How does a binder grip a surface where greasy and charged side chains lie side by side? The site on this target, a group-specific protein from the Bacillus cereus group, mixes aromatic and aliphatic residues with arginine and glutamates. Covering the first kind is generally favorable, while taking water away from the second is costly unless the binder supplies a partner.

Target sequence: MTKRMQGTQVIVEGKPSHIRYLPQDDTYEFALEFYHSSWQTVYVNQIPVSIHAWVLLLPKQWEALMKQIEKSGDTLEHANELTIKGWRIKHISATKVIFVPSDIVYHAAQKI

Starting nanobody: QVQLQESGGGLVQPGGSLRLSCAASGFNFSNSDMYWVRQAPEKGLEWVSTILPPDDDTYYKDSVKGRFTVSRDNAKNTLYLQMNSLKPEDAAQYYCATVLIRGVKSTKYRGQGTQVTVSS

A model of the two together, with the target as the first chain:
């Protein structure tokens, strides 16, 4: 990967593998970690990749996501799938991408 | 009930070493992120180190990198901080900490701490 991040898009689909509290960071309090797995997919420029993703959430993004999950009657432990997109790459390597989302969609389960 | 209890603090000379321990109970220790934080007199809490399961990836404040090593023993539910080459600026009350997320709420936990004093 070159150092040029312009035009690089990351998309993550699935359930987060971990919720990480970030005490060392003044801007992002929580991150969502997604492993490449059978229930999670990470795309870089629309190509699926076998790397982990860390999604850094601003406090307002975290609060908004928690409200959507709660309104659906879900919890983080039983949360349904997310689609997360972003262009702001903080770090990318052979094993990991860390990015700030521009769009977070929570896909609530249909209730019968 | 979540309990965290630090031990191993004491008085040490500059350049000396200490090993802190934190006994944990009341939560799933092996699946929880664990932190060391410290507080010097009349100062705020300062993050020192993080260890993340399951691969035990570690992270350190720049001023302690290379001198401190965080580790864990899941069989003993114990978190450790090996502190080498101690400096007077490392003197502080040291706490182990975790954050548990239940439902849609987060709760921060820390112990009562253990004092580290560095003097000649």
């Amino acid at each position: 990967m070159t150092k040029r991040m312009q035009g690089t898009q990351v998309i993550v689909e699935g359930k987060p593998s971990h919720i990480r509290y970030l005490p060392q960071d003044d801007t992002y309090e929580f991150a969502l970690e997604f492993y490449h797995s059978s229930w999670q997919t990470v795309y870089v420029n629309q190509i699926p990749v076998s790397i982990h993703a860390w999604v850094l959430l601003l406090p307002k993004q975290w609060e908004a996501l928690m409200k959507q999950i709660e309104k659906s009657g879900d919890t983080l432990e039983h949360a349904n799938e997310l689609t997360i997109k972003g262009w702001r790459i903080k770090h990318i390597s052979a094993t990991k991408v860390i990015f700030v989302p521009s769009d977070i969609v929570y896909h609530a389960a249909q209730k019968i | 009930q979540v309990q965290l209890q630090e031990s191993g603090g004491g008085l040490v000379q500059p350049g000396g070493s200490l090993r802190l321990s934190c006994a944990a109970s009341g939560f799933n220790f092996s699946n929880s992120d664990m932190y060391w934080v410290r507080q010097a007199p009349e100062k705020g809490l300062e993050w020192v180190s993080t260890i993340l399961p399951p691969d035990d990836d570690t992270y350190y404040k720049d001023s302690v990198k290379g001198r401190f090593t965080v580790s864990r023993d899941n069989a003993k539910n114990t978190l450790y901080l090996q502190m080498n080459s101690l400096k007077p600026e490392d003197a502080a009350q040291y706490y182990c900490a975790t954050v548990l997320i239940r439902g849609v709420k987060s709760t921060k936990y820390r112990g009562q701490g253990t004092q580290v004093t560095v003097s000649s």

Residues are numbered sequentially along each chain, without an antibody scheme. Every structure and outcome here is a computed estimate, and nothing has been measured.

At the start, the binder's D33, Y35, W47 and L52 gather around the target stretch from R20 to Q24, while its CDR3 loop reaches target Y21, F30, L76 and a helix bearing E70. Each trial alters the best design so far, called the parent.

What happens if CDR2 takes L52Q and P54L, when L52 rests on target R20 and W54, and P54 only grazes target H18 and Y35? The variant ranks worse, and its position on the target is uncertain. Losing leucine's nonpolar contact may be responsible, though the proline replacement could also matter.

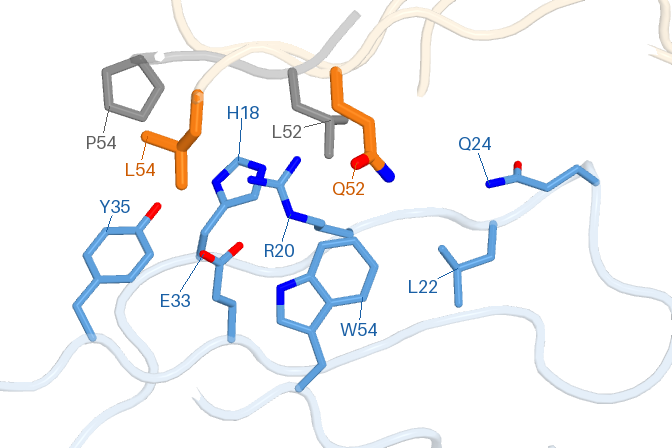
L52Q and P54L near target R20 and W54, with old side chains gray, new ones orange and target residues blue. Throughout, dashed lines are the polar contacts of just the one model drawn; the text follows the consensus of the predictions, so the two can differ.

Binder D33, in CDR1, forms a salt bridge with target R20, and Y59, in CDR2, brushes target K96. How do D33A and Y59H fare? They rank far worse, with no dependable placement. The lost charge pair is the likelier cause, since Y59 makes so little contact.

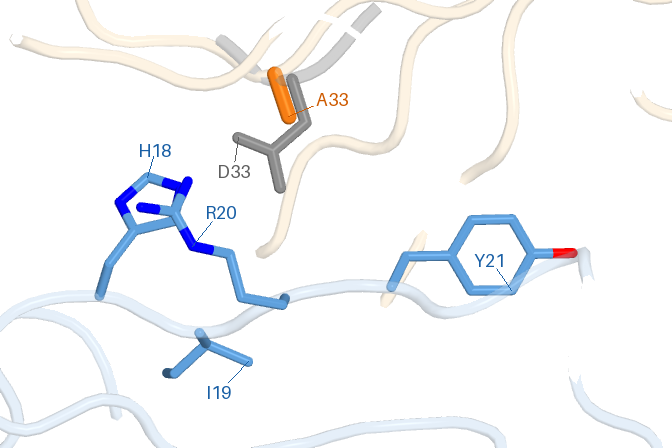
D33A beside target H18, I19, R20 and Y21.

In CDR3, I101 lies against target I19 and L76. What does I101Y do? It ranks better and becomes the parent. Tyrosine keeps both contacts and adds target F30, so its ring probably fills this hydrophobic patch more fully. That apparently outweighs the loss of hydrogen bonds from binder G103 to target E77 and binder K108 to target Y21.

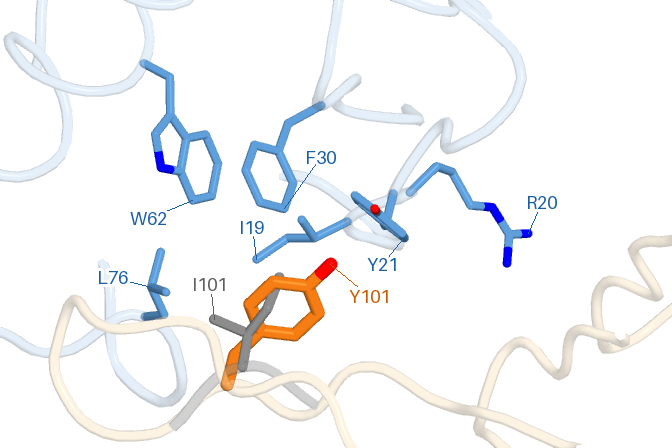
I101Y among target I19, F30, W62 and L76.

What of L52F with P54D, where the leucine meets target R20 and W54 and the proline skims target Y35? The pair is predicted to be harmful. Phenylalanine keeps the same neighbors and binder D57 gains a salt bridge to target R20, but that arginine loses its packing with binder D33 and its hydrogen bond to binder P53. The earlier arrangement may suit it better.

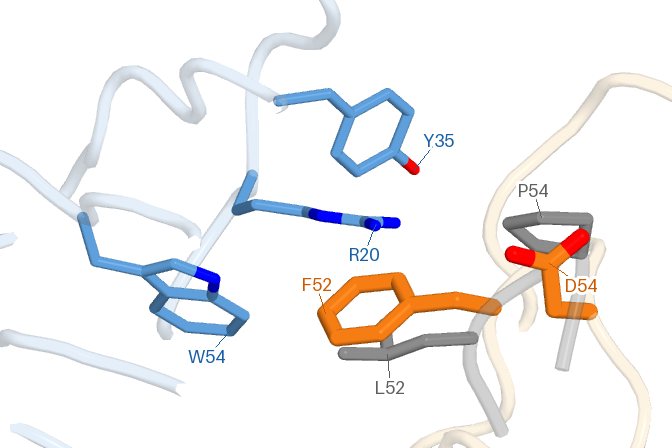
L52F and P54D with target R20, Y35 and W54.

The backbone of binder P53, in CDR2, hydrogen-bonds to target R20, while K105, in CDR3, hardly reaches target L76. Where do P53G and K105R land? This trial ranks better, and both replacements carry forward. The contacts stay the same and do not explain the gain.

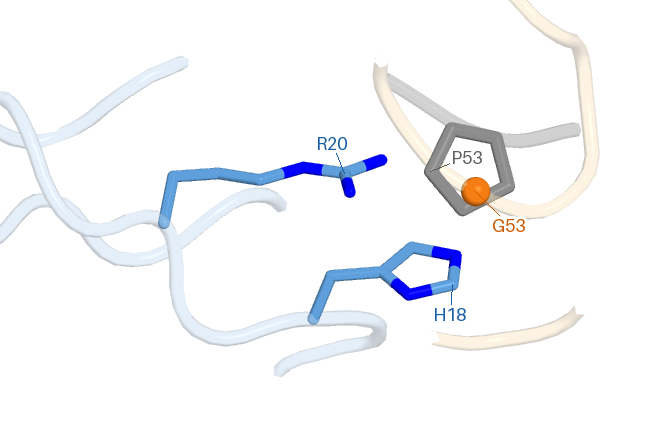
P53G next to target H18 and R20.

CDR3's V99 leans on target Y21, and Y101 on target I19, F30 and L76. What follows from V99G and Y101M? The design ranks far worse. The binder shifts, glycine makes no lasting contact, and methionine moves to target Y21. Hydrogen bonds from binder Y35 and G103 to the target backbone vanish, suggesting that the replaced side chains help seat the whole interface.

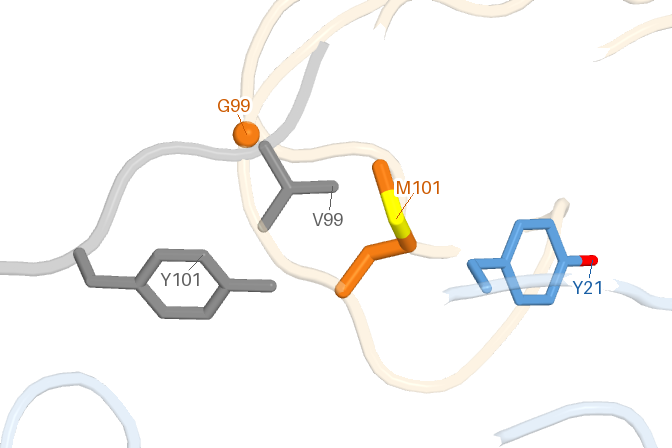
V99G and Y101M near target Y21, with the old binder laid onto the new pose.

Suppose the replacements are Y101W, on that same patch, and G103Q, where the binder's backbone bonds to that of target L76. What then? The result ranks worse. Yet tryptophan adds target W62, and glutamine adds target T75 while keeping the backbone bond. Crowding or the loss of glycine's conformational freedom might outweigh the extra contact.

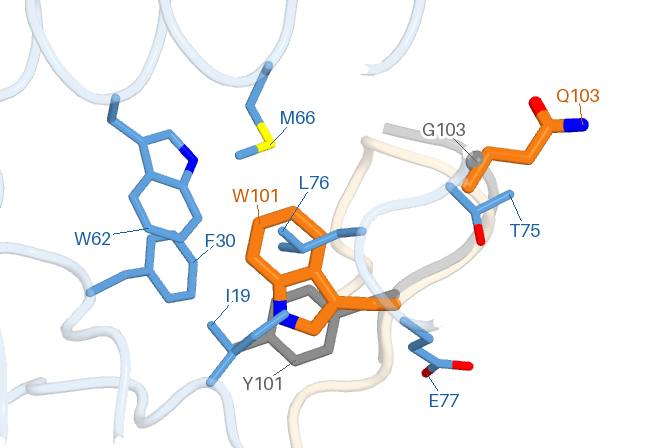
Y101W and G103Q with target F30, W62, T75 and L76.

How does the parent respond to D33E, at the salt bridge to target R20, plus G103L, at the backbone bond to target L76? The combination is predicted to be very harmful, and no reliable pose emerges. Glutamate keeps the charge, so its extra length, the new leucine or both may be at fault.

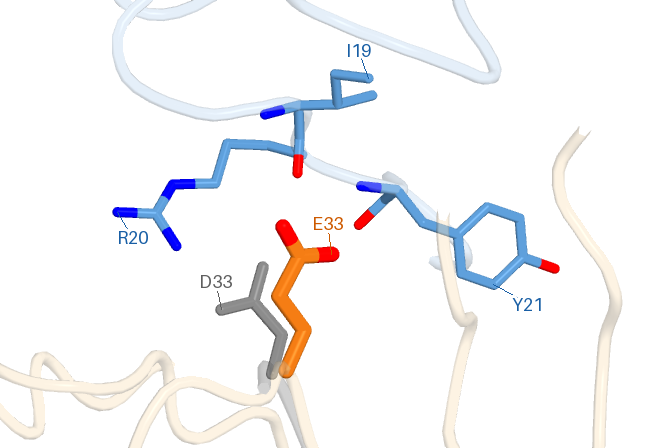
D33E near target R20, with the variant laid onto the earlier pose.

Binder P54 lightly touches target H18, and S106, in CDR3, sits against target F30. What comes of P54V and S106R? They rank far worse, leaving the binding geometry unresolved. A long, charged arginine plausibly fits badly against the phenyl ring, though its effect is not isolated.

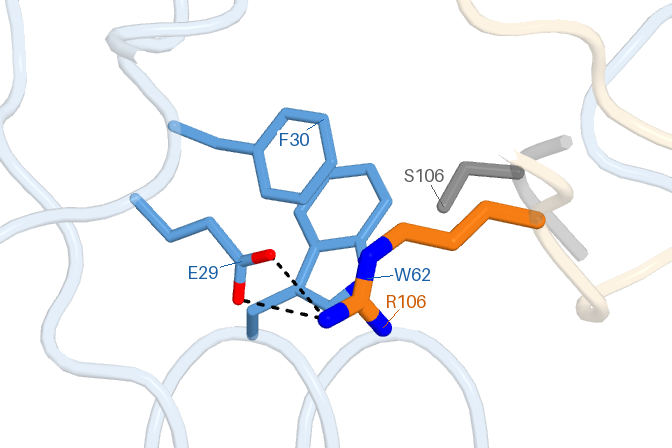
S106R beside target E29, F30 and W62.

Binder Y101 covers target I19, F30 and L76, and V104 contacts target M66, I69 and E70. What do Y101I and V104T bring? The variant ranks worse. Threonine adds a hydrogen bond to target E70, but isoleucine loses target L76, and the new bond probably cannot repay the thinner packing.

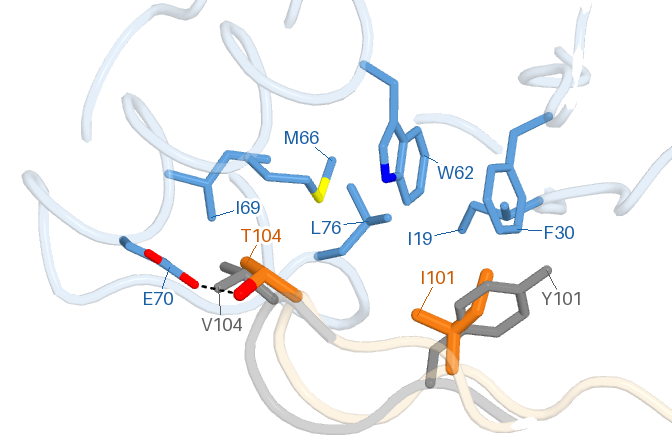
Y101I and V104T with target I19, F30, E70 and L76.

What if D33Y alone replaces the aspartate paired with target R20? It ranks far worse, and the binder cannot be placed with confidence. This isolates position 33, where a bulky neutral ring appears to be no substitute for a short acid.

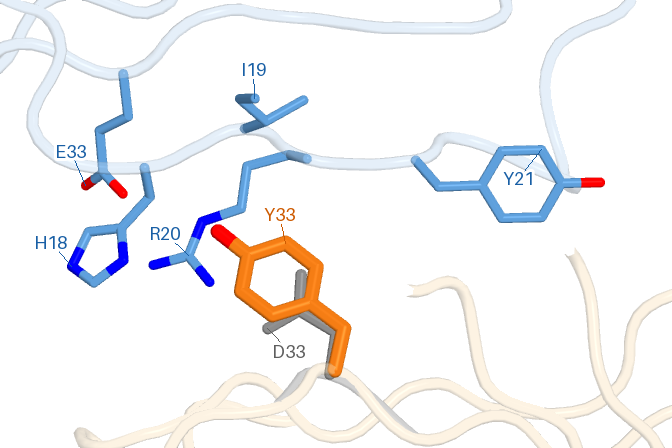
D33Y near target H18 and R20, with the variant laid onto the earlier pose.

With V99 on target Y21 and Y101 on target I19, F30 and L76, how do V99F and Y101I turn out? The prediction is that they do great harm. Phenylalanine reaches target F30, but binder positions 101 and 106 lose it, and binder V104 leaves target M66 and I69. The new ring may displace the rest of the loop.

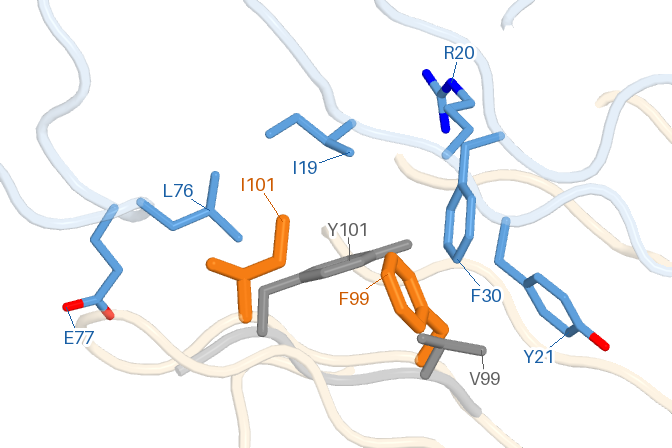
V99F and Y101I among target I19, Y21, F30 and L76.

And Y101I by itself, at that patch of target I19, F30 and L76? It ranks worse. Binder K108 regains its hydrogen bond to target Y21, but isoleucine misses target F30, which supports the value of tyrosine's reach. The milder drop implies that V99F adds harm of its own in the previous trial.

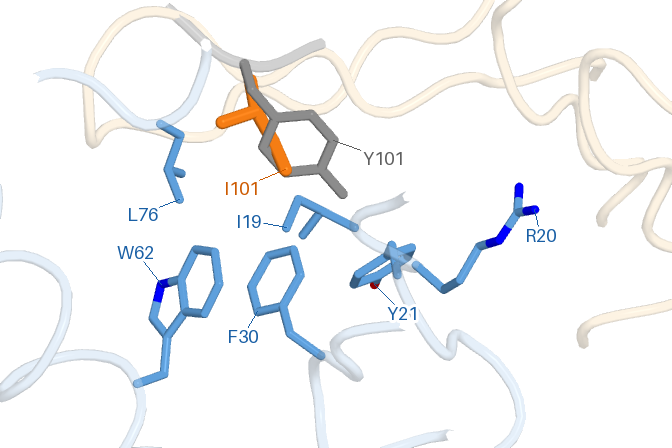
Y101I with target I19, F30 and L76.

Binder G53 bonds through its backbone to target R20, and S106 touches target F30. What is the effect of G53T and S106P? They are predicted to be helpful, and both enter the parent. Threonine keeps the bond, while proline contacts target F30, W62 and L76. Binder Y101 gains a backbone bond to target E77, and binder R105 engages target E63 and M66 as V104 releases target M66 and I69. Proline's compact ring may both fill the patch and shape the loop, although threonine could share the credit.

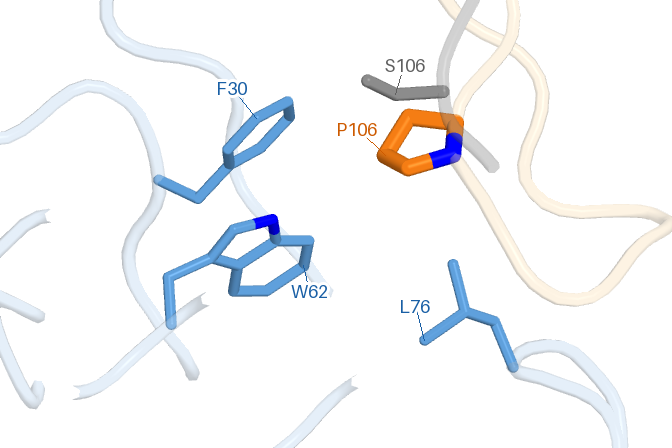
S106P beside target F30, W62 and L76.

Binder T53 and G103 use their backbones to bond to target R20 and L76, respectively. How do T53L and G103W compare with the parent? They rank worse. Both bonds persist, so the contacts offer no explanation.

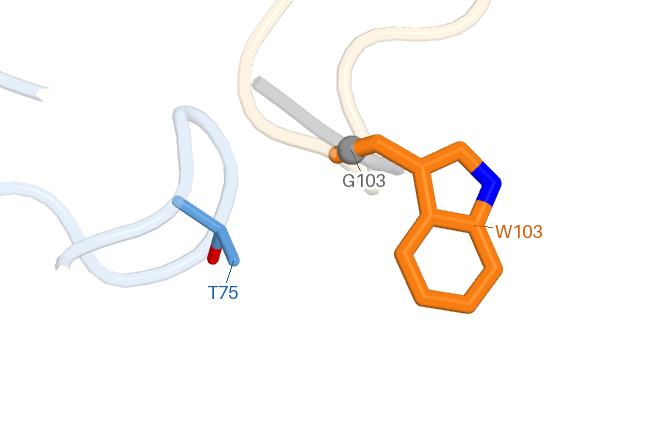
G103W next to target T75.

What does T53S do at that backbone link to target R20? The ranking is essentially unchanged, and the parent keeps threonine. The bond survives, suggesting that threonine's methyl group matters little.

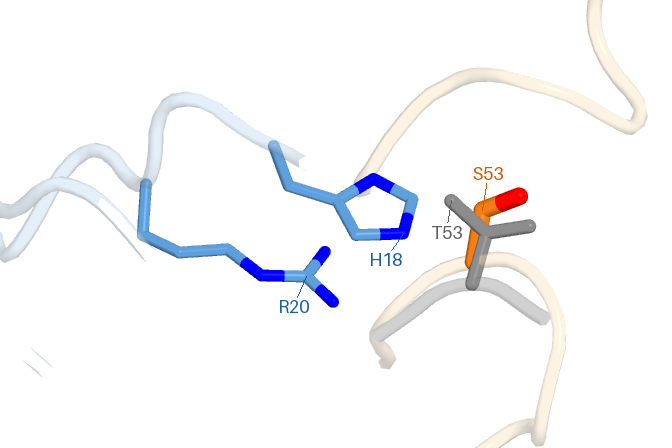
T53S near target H18 and R20.

CDR3's V99 and K108 both touch target Y21, and the lysine also pairs with target E29. Where do V99L and K108E lead? The design ranks worse. Leucine adds target F30 while binder Y101 loses it, glutamate finds no stable partner, and binder Y35 loses its bond to target Y21. Repulsion from target E29 and crowding at position 99 are both plausible.

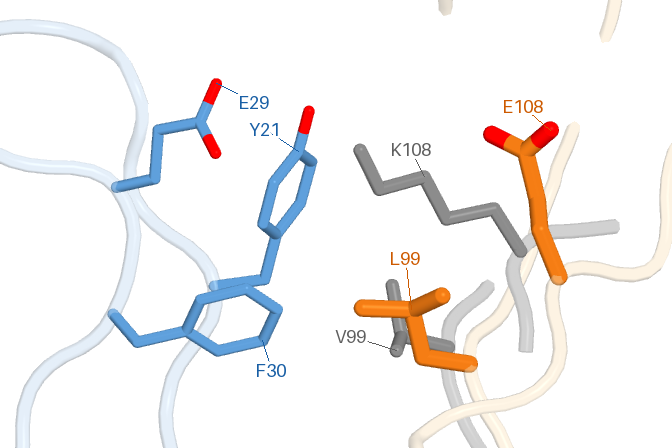
V99L and K108E with target Y21, E29 and F30.

Binder D33 pairs with target R20, and V104 now rests only on target E70. What about D33W with V104Y? This trial ranks far worse and yields no trustworthy pose. Given the result for D33Y, losing the aspartate is probably enough to account for it.

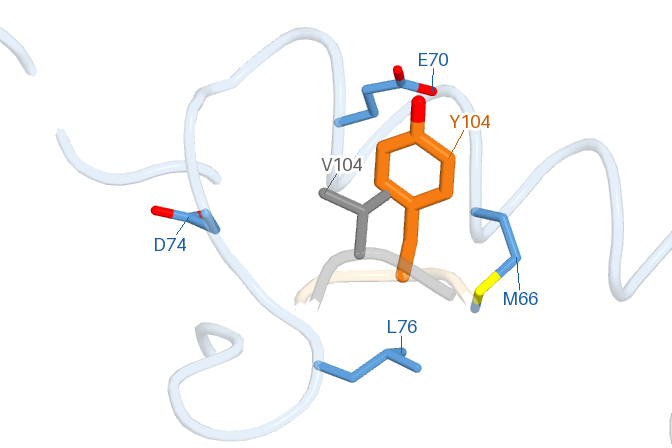
V104Y near target M66 and E70, with the variant laid onto the earlier pose.

Does V104K, at the same contact with target E70, change anything? It is predicted to be harmless but no improvement, so valine stays. Lysine lies against the glutamate without forming a salt bridge, which may be why its charge earns nothing.

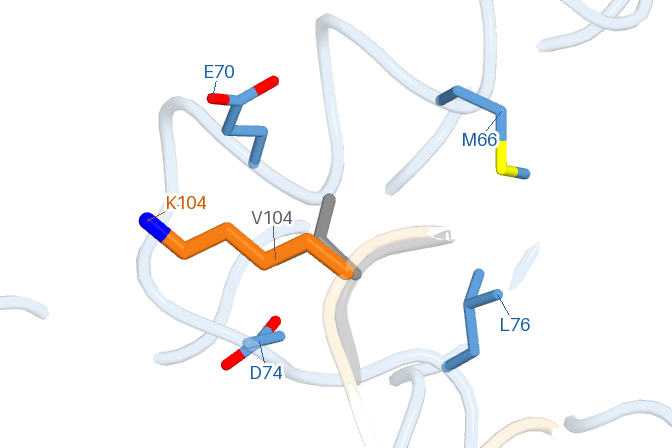
V104K beside target M66, E70, D74 and L76.

The best design overall carries P53T, I101Y, K105R and S106P. It ranks far better than the start, and its interface is predicted with confidence.

Final sequence: QVQLQESGGGLVQPGGSLRLSCAASGFNFSNSDMYWVRQAPEKGLEWVSTILTPDDDTYYKDSVKGRFTVSRDNAKNTLYLQMNSLKPEDAAQYYCATVLYRGVRPTKYRGQGTQVTVSS

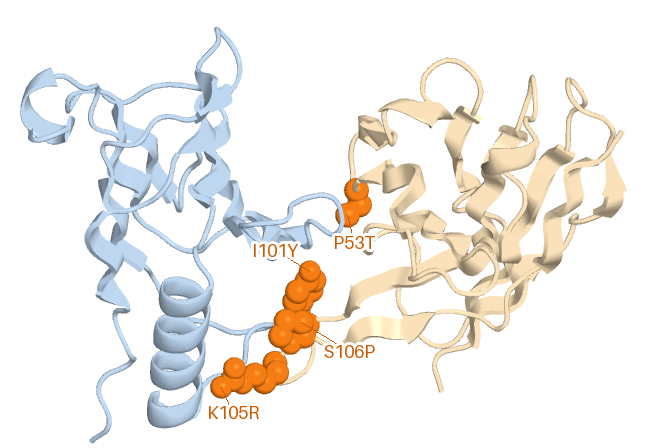
The final complex, with the target pale blue, the binder pale orange and side chains that differ from the start as orange spheres.

The predictions favor a binder that matches this target's charges and covers its hydrophobic patch without overfilling it. Target R20 calls for aspartate at binder position 33, supported by leucine at 52 and a backbone bond from 53, where threonine and serine serve about equally. The patch of target I19, F30, W62 and L76 is best covered by designs with tyrosine at 101 and proline at 106. Binder Y35, W47 and V99 hold the stretch from target Y21 to Q24, K108 pairs with target E29, and R105 with target E63 and E70. Position 104 accepts valine or lysine.

The clearest things to avoid are replacing binder D33, shrinking Y101 to isoleucine and putting a large ring at 99. Designs that give up L52, P54, V99 or G103, or place arginine at 106 or glutamate at 108, also rank lower, though those warnings rest on paired replacements.